The target was glutaredoxin-C15 from rice (Oryza sativa subsp. japonica), a member of a family of small thiol redox proteins. The site comprised two stretches of its chain: a helix running into a loop, and a strand leading into another helix.

Target sequence: MERVAKLSTEKAVVIFTASNCPMCHTVVSLFSDLGVGAAVHELDRDPLHGRDMERDLARRLGRSPPVPAVFIAGKLVGSTDRVMSLHLAGKLVPMLKAAGAIWL

The binder was an antibody Fv with the starting sequences: VH: EVQLVQSGAEVKKPGASVKVSCKASGYTLTRYFIHWVRQAPGQGLEWIGYINPYDGSTTYRRKFQGRVTMTADTSTSTVYMELSSLRSEDTAVYYCARILPRVGSLAYWGQGTLVTVSS VL: DVQVTQSPSSLSASVGDRVTITCRSSQSSSKNFNRDTLSWYLHKPGKAPQLLIYEASNRASGVPDRFSGSGSGTDFTLTISSLQPEDFATYYCQQDDSGRVTFGQGTKVEIK

Predicted structure:
Amino acid sequence: MERVAKLSTEKAVVIFTASNCPMCHTVVSLFSDLGVGAAVHELDRDPLHGRDMERDLARRLGRSPPVPAVFIAGKLVGSTDRVMSLHLAGKLVPMLKAAGAIWL
Amino acid sequence: EVQLVQSGAEVKKPGASVKVSCKASGYTLTRYFIHWVRQAPGQGLEWIGYINPYDGSTTYRRKFQGRVTMTADTSTSTVYMELSSLRSEDTAVYYCARILPRVGSLAYWGQGTLVTVSS
Amino acid sequence: DVQVTQSPSSLSASVGDRVTITCRSSQSSSKNFNRDTLSWYLHKPGKAPQLLIYEASNRASGVPDRFSGSGSGTDFTLTISSLQPEDFATYYCQQDDSGRVTFGQGTKVEIK
Repeated sequence: MERVAKLSTEKAVVIFTASNCPMCHTVVSLFSDLGVGAAVHELDRDPLHGRDMERDLARRLGRSPPVPAVFIAGKLVGSTDRVMSLHLAGKLVPMLKAAGAIWL
Repeated sequence: EVQLVQSGAEVKKPGASVKVSCKASGYTLTRYFIHWVRQAPGQGLEWIGYINPYDGSTTYRRKFQGRVTMTADTSTSTVYMELSSLRSEDTAVYYCARILPRVGSLAYWGQGTLVTVSS
Repeated sequence: DVQVTQSPSSLSASVGDRVTITCRSSQSSSKNFNRDTLSWYLHKPGKAPQLLIYEASNRASGVPDRFSGSGSGTDFTLTISSLQPEDFATYYCQQDDSGRVTFGQGTKVEIK
């Protein structure tokens, strides 16, 4: 029923993106550099569900565009600013460990 | 600096309409939803609805459905809330507010607009 | 529609007292992707509401340490550890449900 709800729990880290989004690439690269196998969903390349998911995420975040939208262990963490803030504060890696996304 | 500046106080008769403006500065209007909240004398805060200025989409509290219209003018960085068929119980201070970037917490508020409905 | 109930509706306290205000939401945080989308506000007559706490426990910028929020799921608490003269005001909790906002009815904190 709710596509975002299903996909957001698919892996320990799930990221909703758009193909022409520099901040999306930055966030995906951060998780890749941390050794995380994230699930990445490009909203603009999903003709059946992409627009409905974009609207759902926009309502939850109170903004447009809503990407990148990052879920860790099924919890909506936020977008670029929040993820970068958590990382710089030393809070992102512990969160990823607790979610089972990384094991060191 | 994020600022929301609202239009001035209004006095209206029952049955009339009022349109309150909220001019945003210090950020791009279309980036974040704008919420409207009111407080009648002696009452608590009451949420009216929001507008997404990016696409003009709106969500209204059921109580206001059919009487409220929110619009955005991106060229002037201004949103509007129009309330029709005014009643005396619509006398209140009306606020526009913007959320924090990630959460539905209302961090930035306009100064408020007093709307008085009296015969 | 999400229902949000504050307790108490009012209280009287003295400067230096510990004050506790509770908020119960009809919606569990698990229905919002395990997000605790509960906020606390301070409101004084003639001024716009001021955000104190977001996501149940995070202090907003510039908010003094004496304000703390706790709780999760449906039950939330605002604590003022040592009440100051400027803290006599009305406090509101607020639930967000995918952009839809519900405020509690408010708690008026008055000088004893």

Residues were numbered sequentially along each chain, which placed the site between target Arg55 and Ser64 and between Gly74 and Arg82. All structures were predicted, and every binding outcome was computed from them rather than measured.

In the starting model, heavy-chain Phe33 of CDR-H1 lay against target Ala58, Arg59, Gly62 and Arg63 and shared a backbone hydrogen bond with Gly62, which heavy-chain Ile99 also touched. Heavy-chain Arg31, Tyr32, Asn52 and Tyr54 gathered around target Arg63 and Ser64. Light-chain Phe33 rested on target Arg60, and light-chain Glu55 formed a salt bridge with target Arg82. Each variant was built on and compared with the best design so far, termed the reference.

In the variant with heavy-chain Ile99Gln and light-chain Ser98Trp, the predicted hold on the target was far weaker. The isoleucine had covered target Gly62, while the serine had only grazed target Arg59 and Arg60. No reliable pose emerged, so the loss of a nonpolar contact and the addition of a bulky ring both remained possible causes.

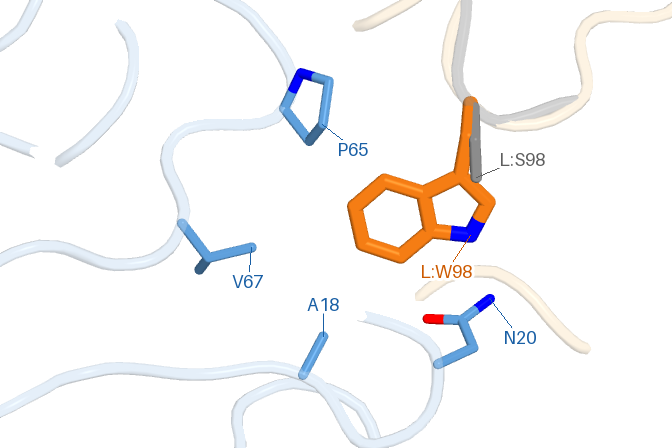
Light-chain Ser98Trp near target Ala18, Asn20, Pro65 and Val67, with the old binder superposed on the new pose (old side chain gray, new orange, target residues blue). These views use one predicted model apiece and draw its polar contacts as dashes; the text counts only contacts that most of the models share.

The variant combining heavy-chain Phe33Ile and Pro101Asp behaved in the model as a severely compromised binder and could not be placed with confidence. The phenylalanine had spanned the target's helix end and loop, whereas the CDR-H3 proline had merely brushed target Arg63. Loss of the flat ring seemed the likelier cause, although the pair could not establish this.

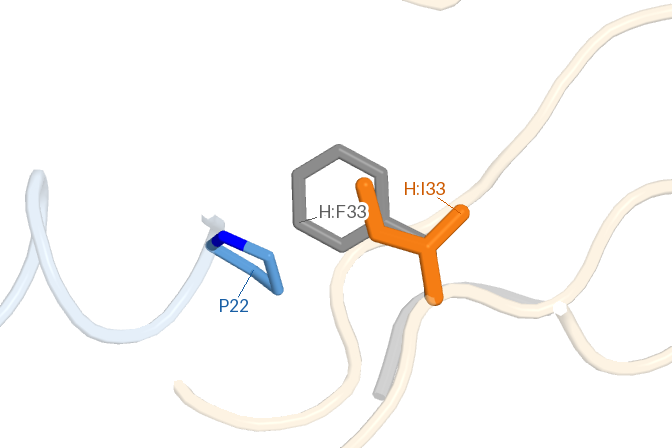
Heavy-chain Phe33Ile near target Pro22, with the old binder superposed on the new pose.

With heavy-chain Ile99Thr and light-chain Asn32Glu, the predicted interaction was greatly undermined, and the binding geometry became uncertain. The asparagine had scarcely reached target Arg60. A polar residue had again replaced the isoleucine over target Gly62, suggesting that this exposed backbone suited a hydrophobic neighbor, though neither replacement was tested alone.

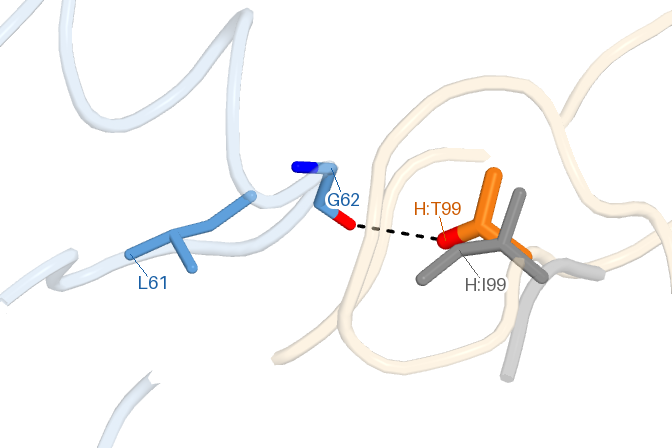
Heavy-chain Ile99Thr with target Leu61 and Gly62.

Modelling indicated that heavy-chain Phe33Trp with light-chain Ser98Gln weakened the interface drastically. Both substitutions enlarged side chains beside the target helix around Arg59. Crowding was therefore plausible, but there was no dependable pose in which to check it.

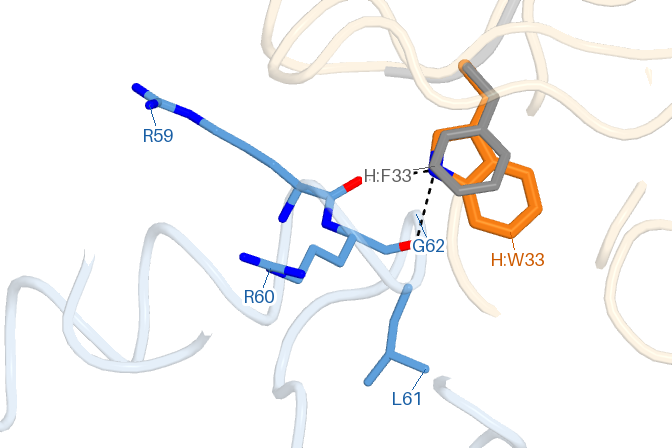
Heavy-chain Phe33Trp near target Arg59 to Gly62, with the old binder superposed on the new pose.

Applied to the reference, heavy-chain Arg31Thr was predicted to be binding-neutral. Threonine removed a positive charge near target Arg63 and kept the main-chain hydrogen bond with Ser64, but gave up the side-chain bonds to the backbone of target Ser64 and Pro65. The light chain gained contacts with target Leu76 and lost its salt bridge to Arg82. The heavy-chain arginine side chain thus appeared dispensable, and the starting design remained the reference.

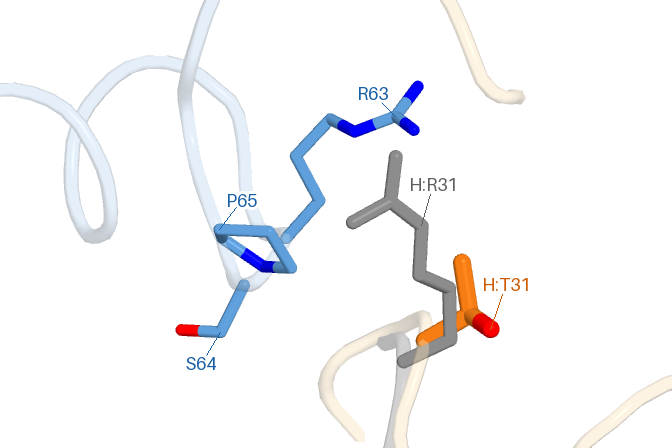
Heavy-chain Arg31Thr with target Arg63, Ser64 and Pro65.

Together, heavy-chain Arg102Glu and light-chain Asn34Pro greatly increased the computed affinity. The CDR-H3 arginine had hardly met target Arg82, whereas glutamate settled against target Ser79, Asp81 and Arg82 and hydrogen-bonded to their backbone. Free amide groups at the start of a helix commonly accept a carboxylate, which may have outweighed the like charge of Asp81. In CDR-L1, a glancing contact with target Lys75 gave way to proline packing against Val77, and light-chain Asn32 gained a backbone bond with target Leu76. The contributions could not be separated, and both substitutions entered the reference.

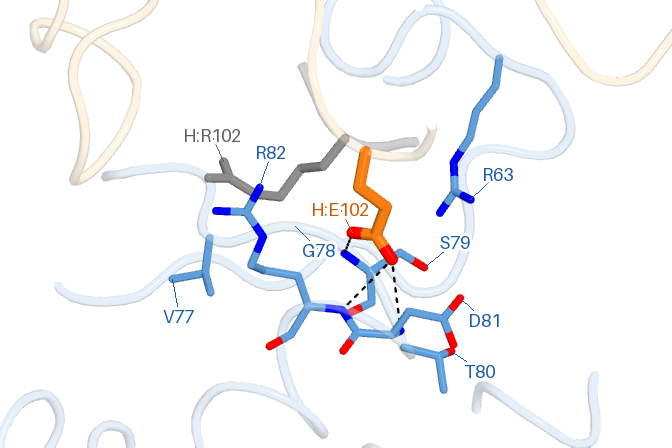
Heavy-chain Arg102Glu with target Arg63 and Val77 to Arg82.

In the variant with heavy-chain Glu102Asp and light-chain Phe33Tyr, the modelled hold on the target was essentially unchanged. The shorter acid kept the bond to the target Ser79 backbone, lost those to Asp81 and Arg82, and formed a possibly compensating salt bridge with Arg63. Tyrosine retained the ring's contact, now with target Leu76, and bonded to the Arg60 backbone. Neither substitution was kept.

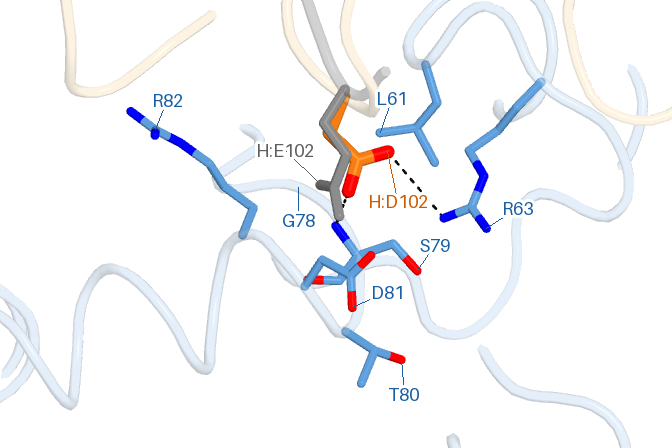
Heavy-chain Glu102Asp with target Arg63, Ser79, Asp81 and Arg82.

The variant with light-chain Phe33Tyr alone was predicted to behave like the reference and did not replace it. The ring stayed on target Leu76 and the hydroxyl again reached the Arg60 backbone. Such a bond may do little more than repay the cost of displacing water.

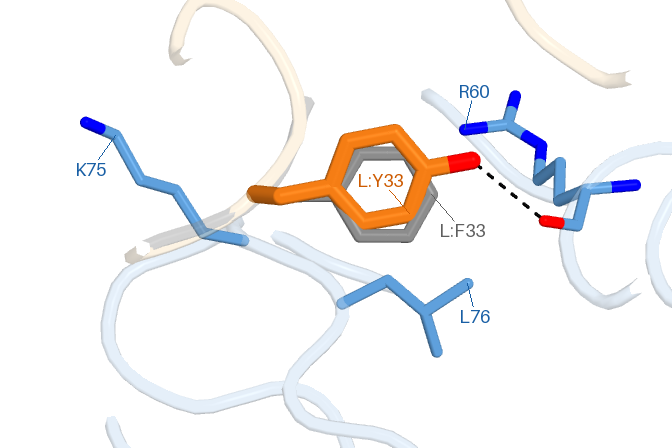
Light-chain Phe33Tyr with target Arg60, Lys75 and Leu76.

Owing to heavy-chain Asn52Tyr and Glu102Tyr, the computed interaction was severely undermined, leaving no credible pose. The asparagine had hydrogen-bonded to target Ser64 and the glutamate to the start of the second helix. Large aromatic rings probably could not reproduce these compact polar contacts, although either substitution might have sufficed.

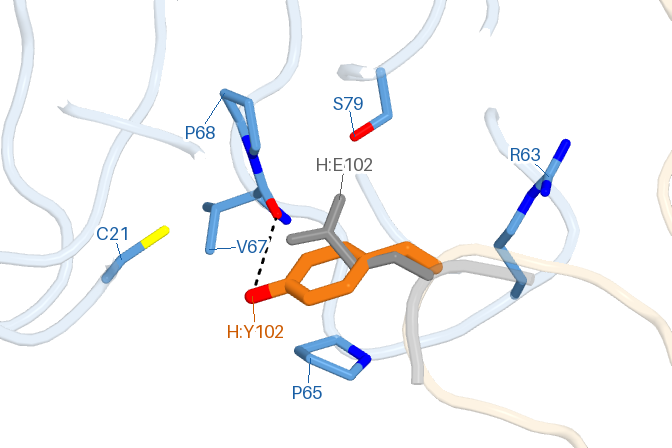
Heavy-chain Glu102Tyr near target Cys21, Arg63, Val67 and Ser79, with the old binder superposed on the new pose.

According to the model, heavy-chain Tyr50Glu with light-chain Phe33Leu left the interface about as strong as before. Glutamate replaced packing against target Arg59 with a salt bridge, and leucine lay against target Ile72, Ala73 and Lys75 instead of Leu76. New hydrogen bonds to target Arg59 and Lys75 were perhaps offset as heavy-chain Glu102 lost some contact with target Asp81 and Arg82. The reference stood.

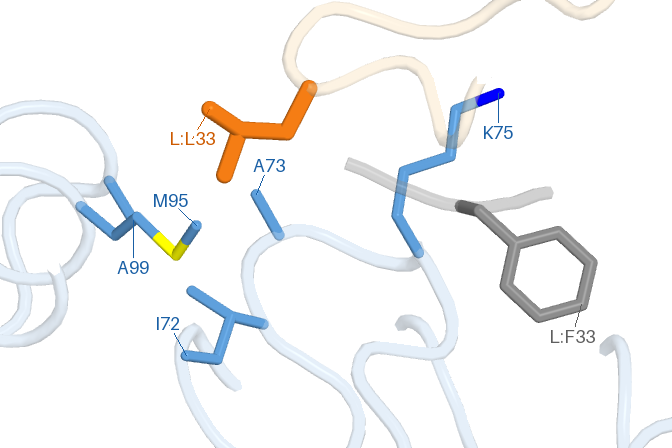
Light-chain Phe33Leu near target Ile72, Ala73 and Lys75, with the old binder superposed on the new pose.

Introduced into the reference, light-chain Ser30Trp and Phe33Glu were neutral for predicted binding and were not retained. The serine's backbone bond to target Lys75 gave way to tryptophan packing against Arg60 and Leu76, while glutamate met target Lys75 rather than Leu76. Light-chain Asp36 gained a salt bridge with that lysine, but heavy-chain Glu102 lost hydrogen bonds. CDR-L1 apparently had several comparable ways of meeting the strand.

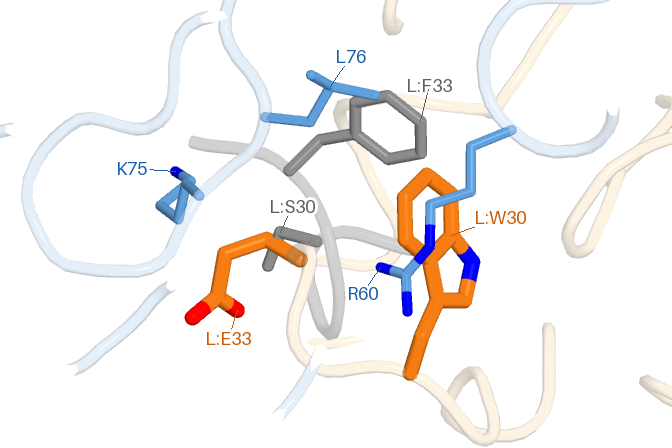
Light-chain Ser30Trp and Phe33Glu near target Arg60, Lys75 and Leu76, with the old binder superposed on the new pose.

Within CDR-L3, light-chain Gly99Tyr sharply decreased the expected affinity. Glycine had shared a backbone hydrogen bond with target Arg59. Tyrosine instead lay across target Arg60, Leu61 and Gly62 and bonded to the Leu61 backbone, while heavy-chain Phe33 lost its bond to target Gly62 and its packing with Ala58 and Arg63. The new ring seemed to gain its contacts by displacing more valuable ones.

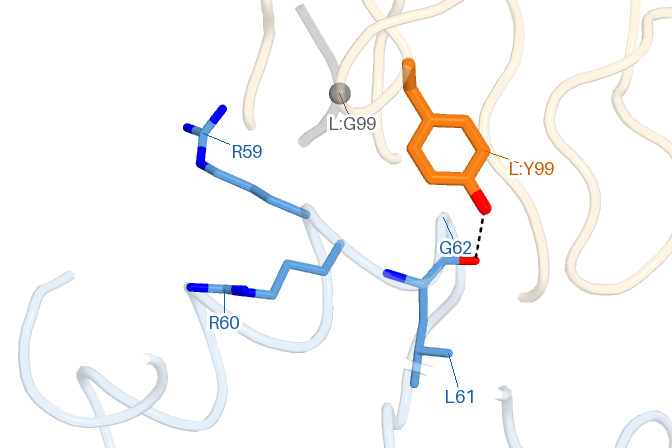
Light-chain Gly99Tyr with target Arg59 to Gly62.

In the heavy-chain Ser57Asp variant, the predicted hold on the target was stronger. The CDR-H2 serine had made no consistent contact, whereas aspartate lay against target Arg55 and formed salt bridges with both Arg55 and Arg59, a helical turn apart. This charge pairing probably explained the gain, which came even though heavy-chain Glu102 lost contacts with target Arg82. The variant became the reference.

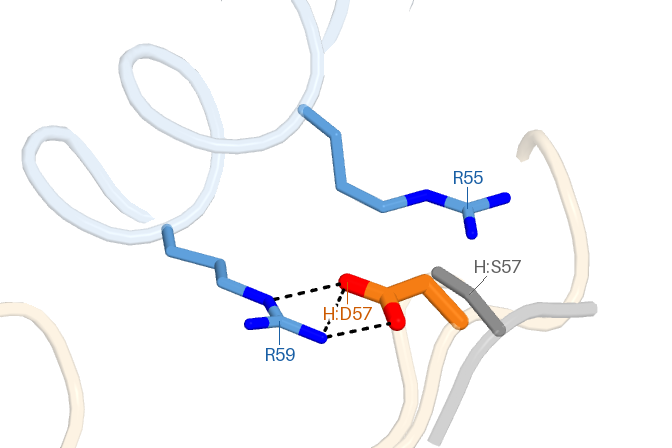
Heavy-chain Ser57Asp with target Arg55 and Arg59.

The variant with heavy-chain Asp55Phe and light-chain Lys31Phe was modelled as a poorer binder. The heavy-chain ring touched target Glu54 and Arg55 but sacrificed the aspartate's salt bridge to Arg55, and neighboring heavy-chain Asp57 lost its bridge to target Arg59. The light-chain position only skimmed target Lys75 before and after, so lost charge pairing was the more plausible explanation.

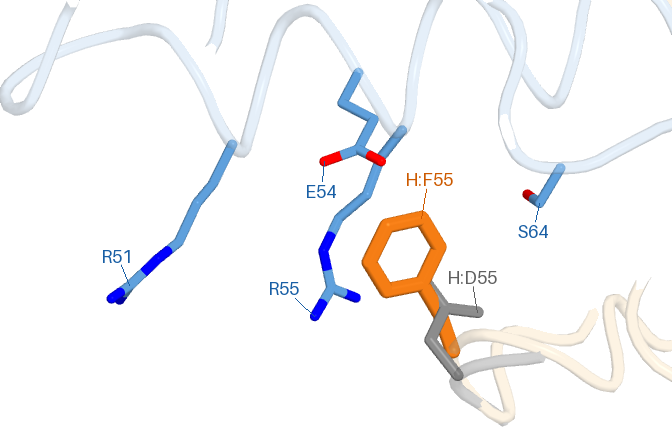
Heavy-chain Asp55Phe with target Arg51, Glu54, Arg55 and Ser64.

With heavy-chain Phe33Asn and Asp57Leu, the predicted interaction was badly undermined, and the complex had no well-defined arrangement. The pair removed both the aromatic ring over the target's helix end and the acid bridging target Arg55 and Arg59, so the loss could not be assigned to either.

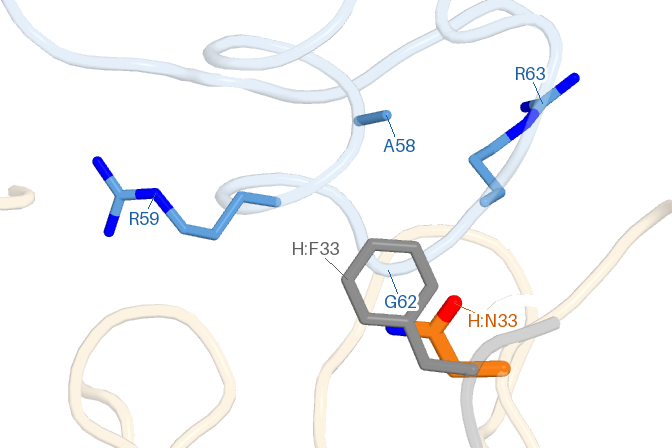
Heavy-chain Phe33Asn with target Ala58, Arg59, Gly62 and Arg63.

Modelling indicated that light-chain Phe33Tyr with Arg35Tyr strengthened the interface slightly, and both were carried forward. Light-chain Tyr33 again added a bond to the target Arg60 backbone. Light-chain Tyr35 preserved the arginine's bond to the target Val77 backbone and its packing with Arg82, while adding packing against Val77 and removing a like-charge encounter with Arg82. Since Phe33Tyr alone had been neutral in an earlier reference, the gain may have come from position 35, though this was not tested separately.

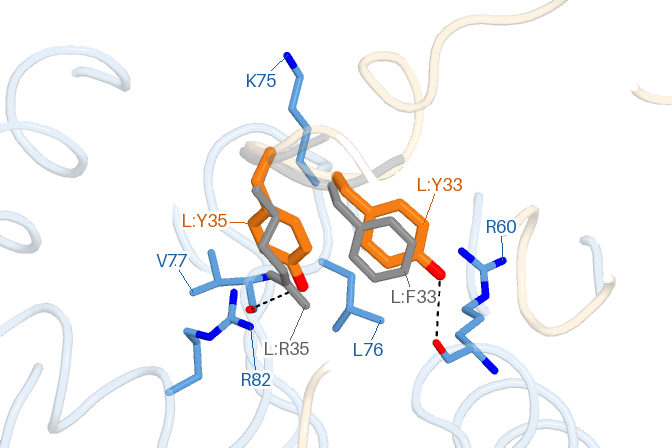
Light-chain Phe33Tyr and Arg35Tyr with target Arg60, Leu76, Val77 and Arg82.

Applied to this reference, heavy-chain Tyr54Asn and Asp55Glu were computed to be binding-neutral and were not adopted. Asparagine still touched target Ser64, and glutamate maintained the salt bridge with target Arg55 despite approaching Glu54. Charge appeared to matter more than length at heavy-chain position 55.

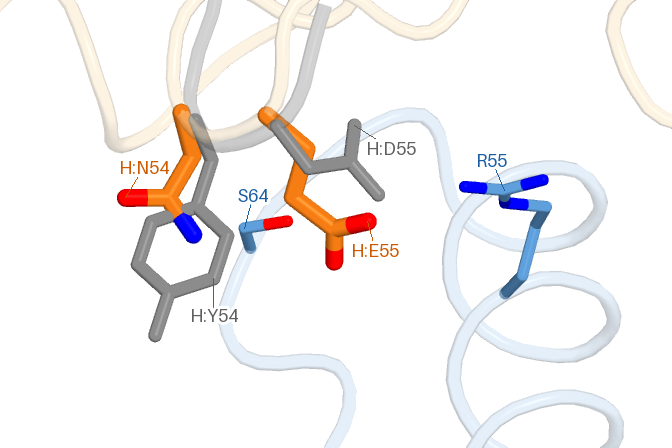
Heavy-chain Tyr54Asn and Asp55Glu with target Arg55 and Ser64.

Within CDR-H3, heavy-chain Pro101Asp did not appreciably alter the predicted affinity and was set aside. Proline had no persistent contact in this reference, and aspartate only grazed target Arg63. Heavy-chain Glu102 let go of target Ser79, while light-chain Ser98 met target Arg60. This tolerance pointed to heavy-chain Phe33Ile as the damaging member of the earlier pair, although the background had since changed.

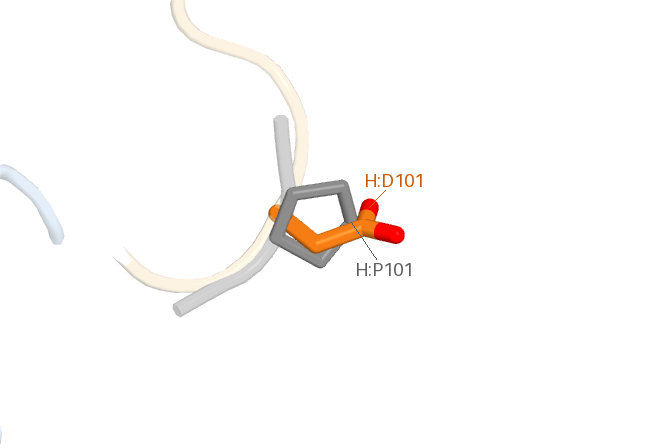
Heavy-chain Pro101Asp, with no target residue near enough to be drawn.

In the heavy-chain Phe33Tyr variant, the computed hold on the target was about the same, and the reference was retained. Tyrosine reproduced the phenylalanine's contacts with target Ala58, Arg59, Gly62 and Arg63 and added a hydrogen bond to the Arg59 backbone. The shared six-membered ring therefore seemed to be the important feature.

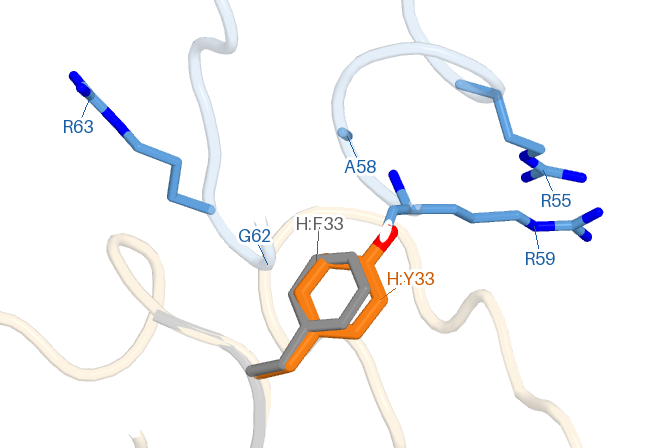
Heavy-chain Phe33Tyr with target Arg55, Ala58, Arg59, Gly62 and Arg63.

The best design overall carried heavy-chain Ser57Asp and Arg102Glu with light-chain Phe33Tyr, Asn34Pro and Arg35Tyr. Its interface was modelled with confidence, and it was predicted to bind far better than the starting design.

Final sequences: VH: EVQLVQSGAEVKKPGASVKVSCKASGYTLTRYFIHWVRQAPGQGLEWIGYINPYDGDTTYRRKFQGRVTMTADTSTSTVYMELSSLRSEDTAVYYCARILPEVGSLAYWGQGTLVTVSS VL: DVQVTQSPSSLSASVGDRVTITCRSSQSSSKNYPYDTLSWYLHKPGKAPQLLIYEASNRASGVPDRFSGSGSGTDFTLTISSLQPEDFATYYCQQDDSGRVTFGQGTKVEIK

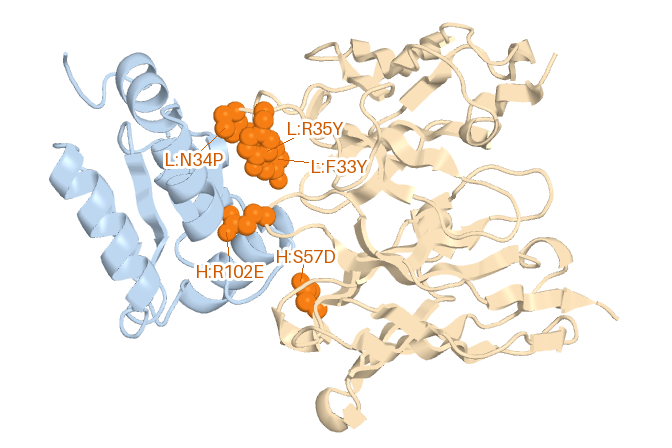
The final complex, with the target pale blue, the binder pale orange and side chains differing from the start as orange spheres.

Overall, the predictions favored a binder that fitted closely around target Gly62 and flanked that center with acidic residues. The center was best served by phenylalanine or tyrosine at heavy-chain position 33, with heavy-chain Ile99 and Asn52 and light-chain Gly99 preserved, although much of this evidence came from paired substitutions. Acids at heavy-chain positions 55 and 57 suited target Arg55 and Arg59, and glutamate or aspartate at heavy-chain position 102 suited the helix start beside target Ser79. Along the target strand, the models favored light-chain Pro34 and Tyr35, each introduced with a partner, and accepted varied side chains at light-chain position 33. They argued against added bulk in CDR-L3, polar replacements for heavy-chain Ile99, nonaromatic residues or tryptophan at heavy-chain position 33, and exchanging the interface acids for hydrophobic or aromatic residues on this arginine-rich surface.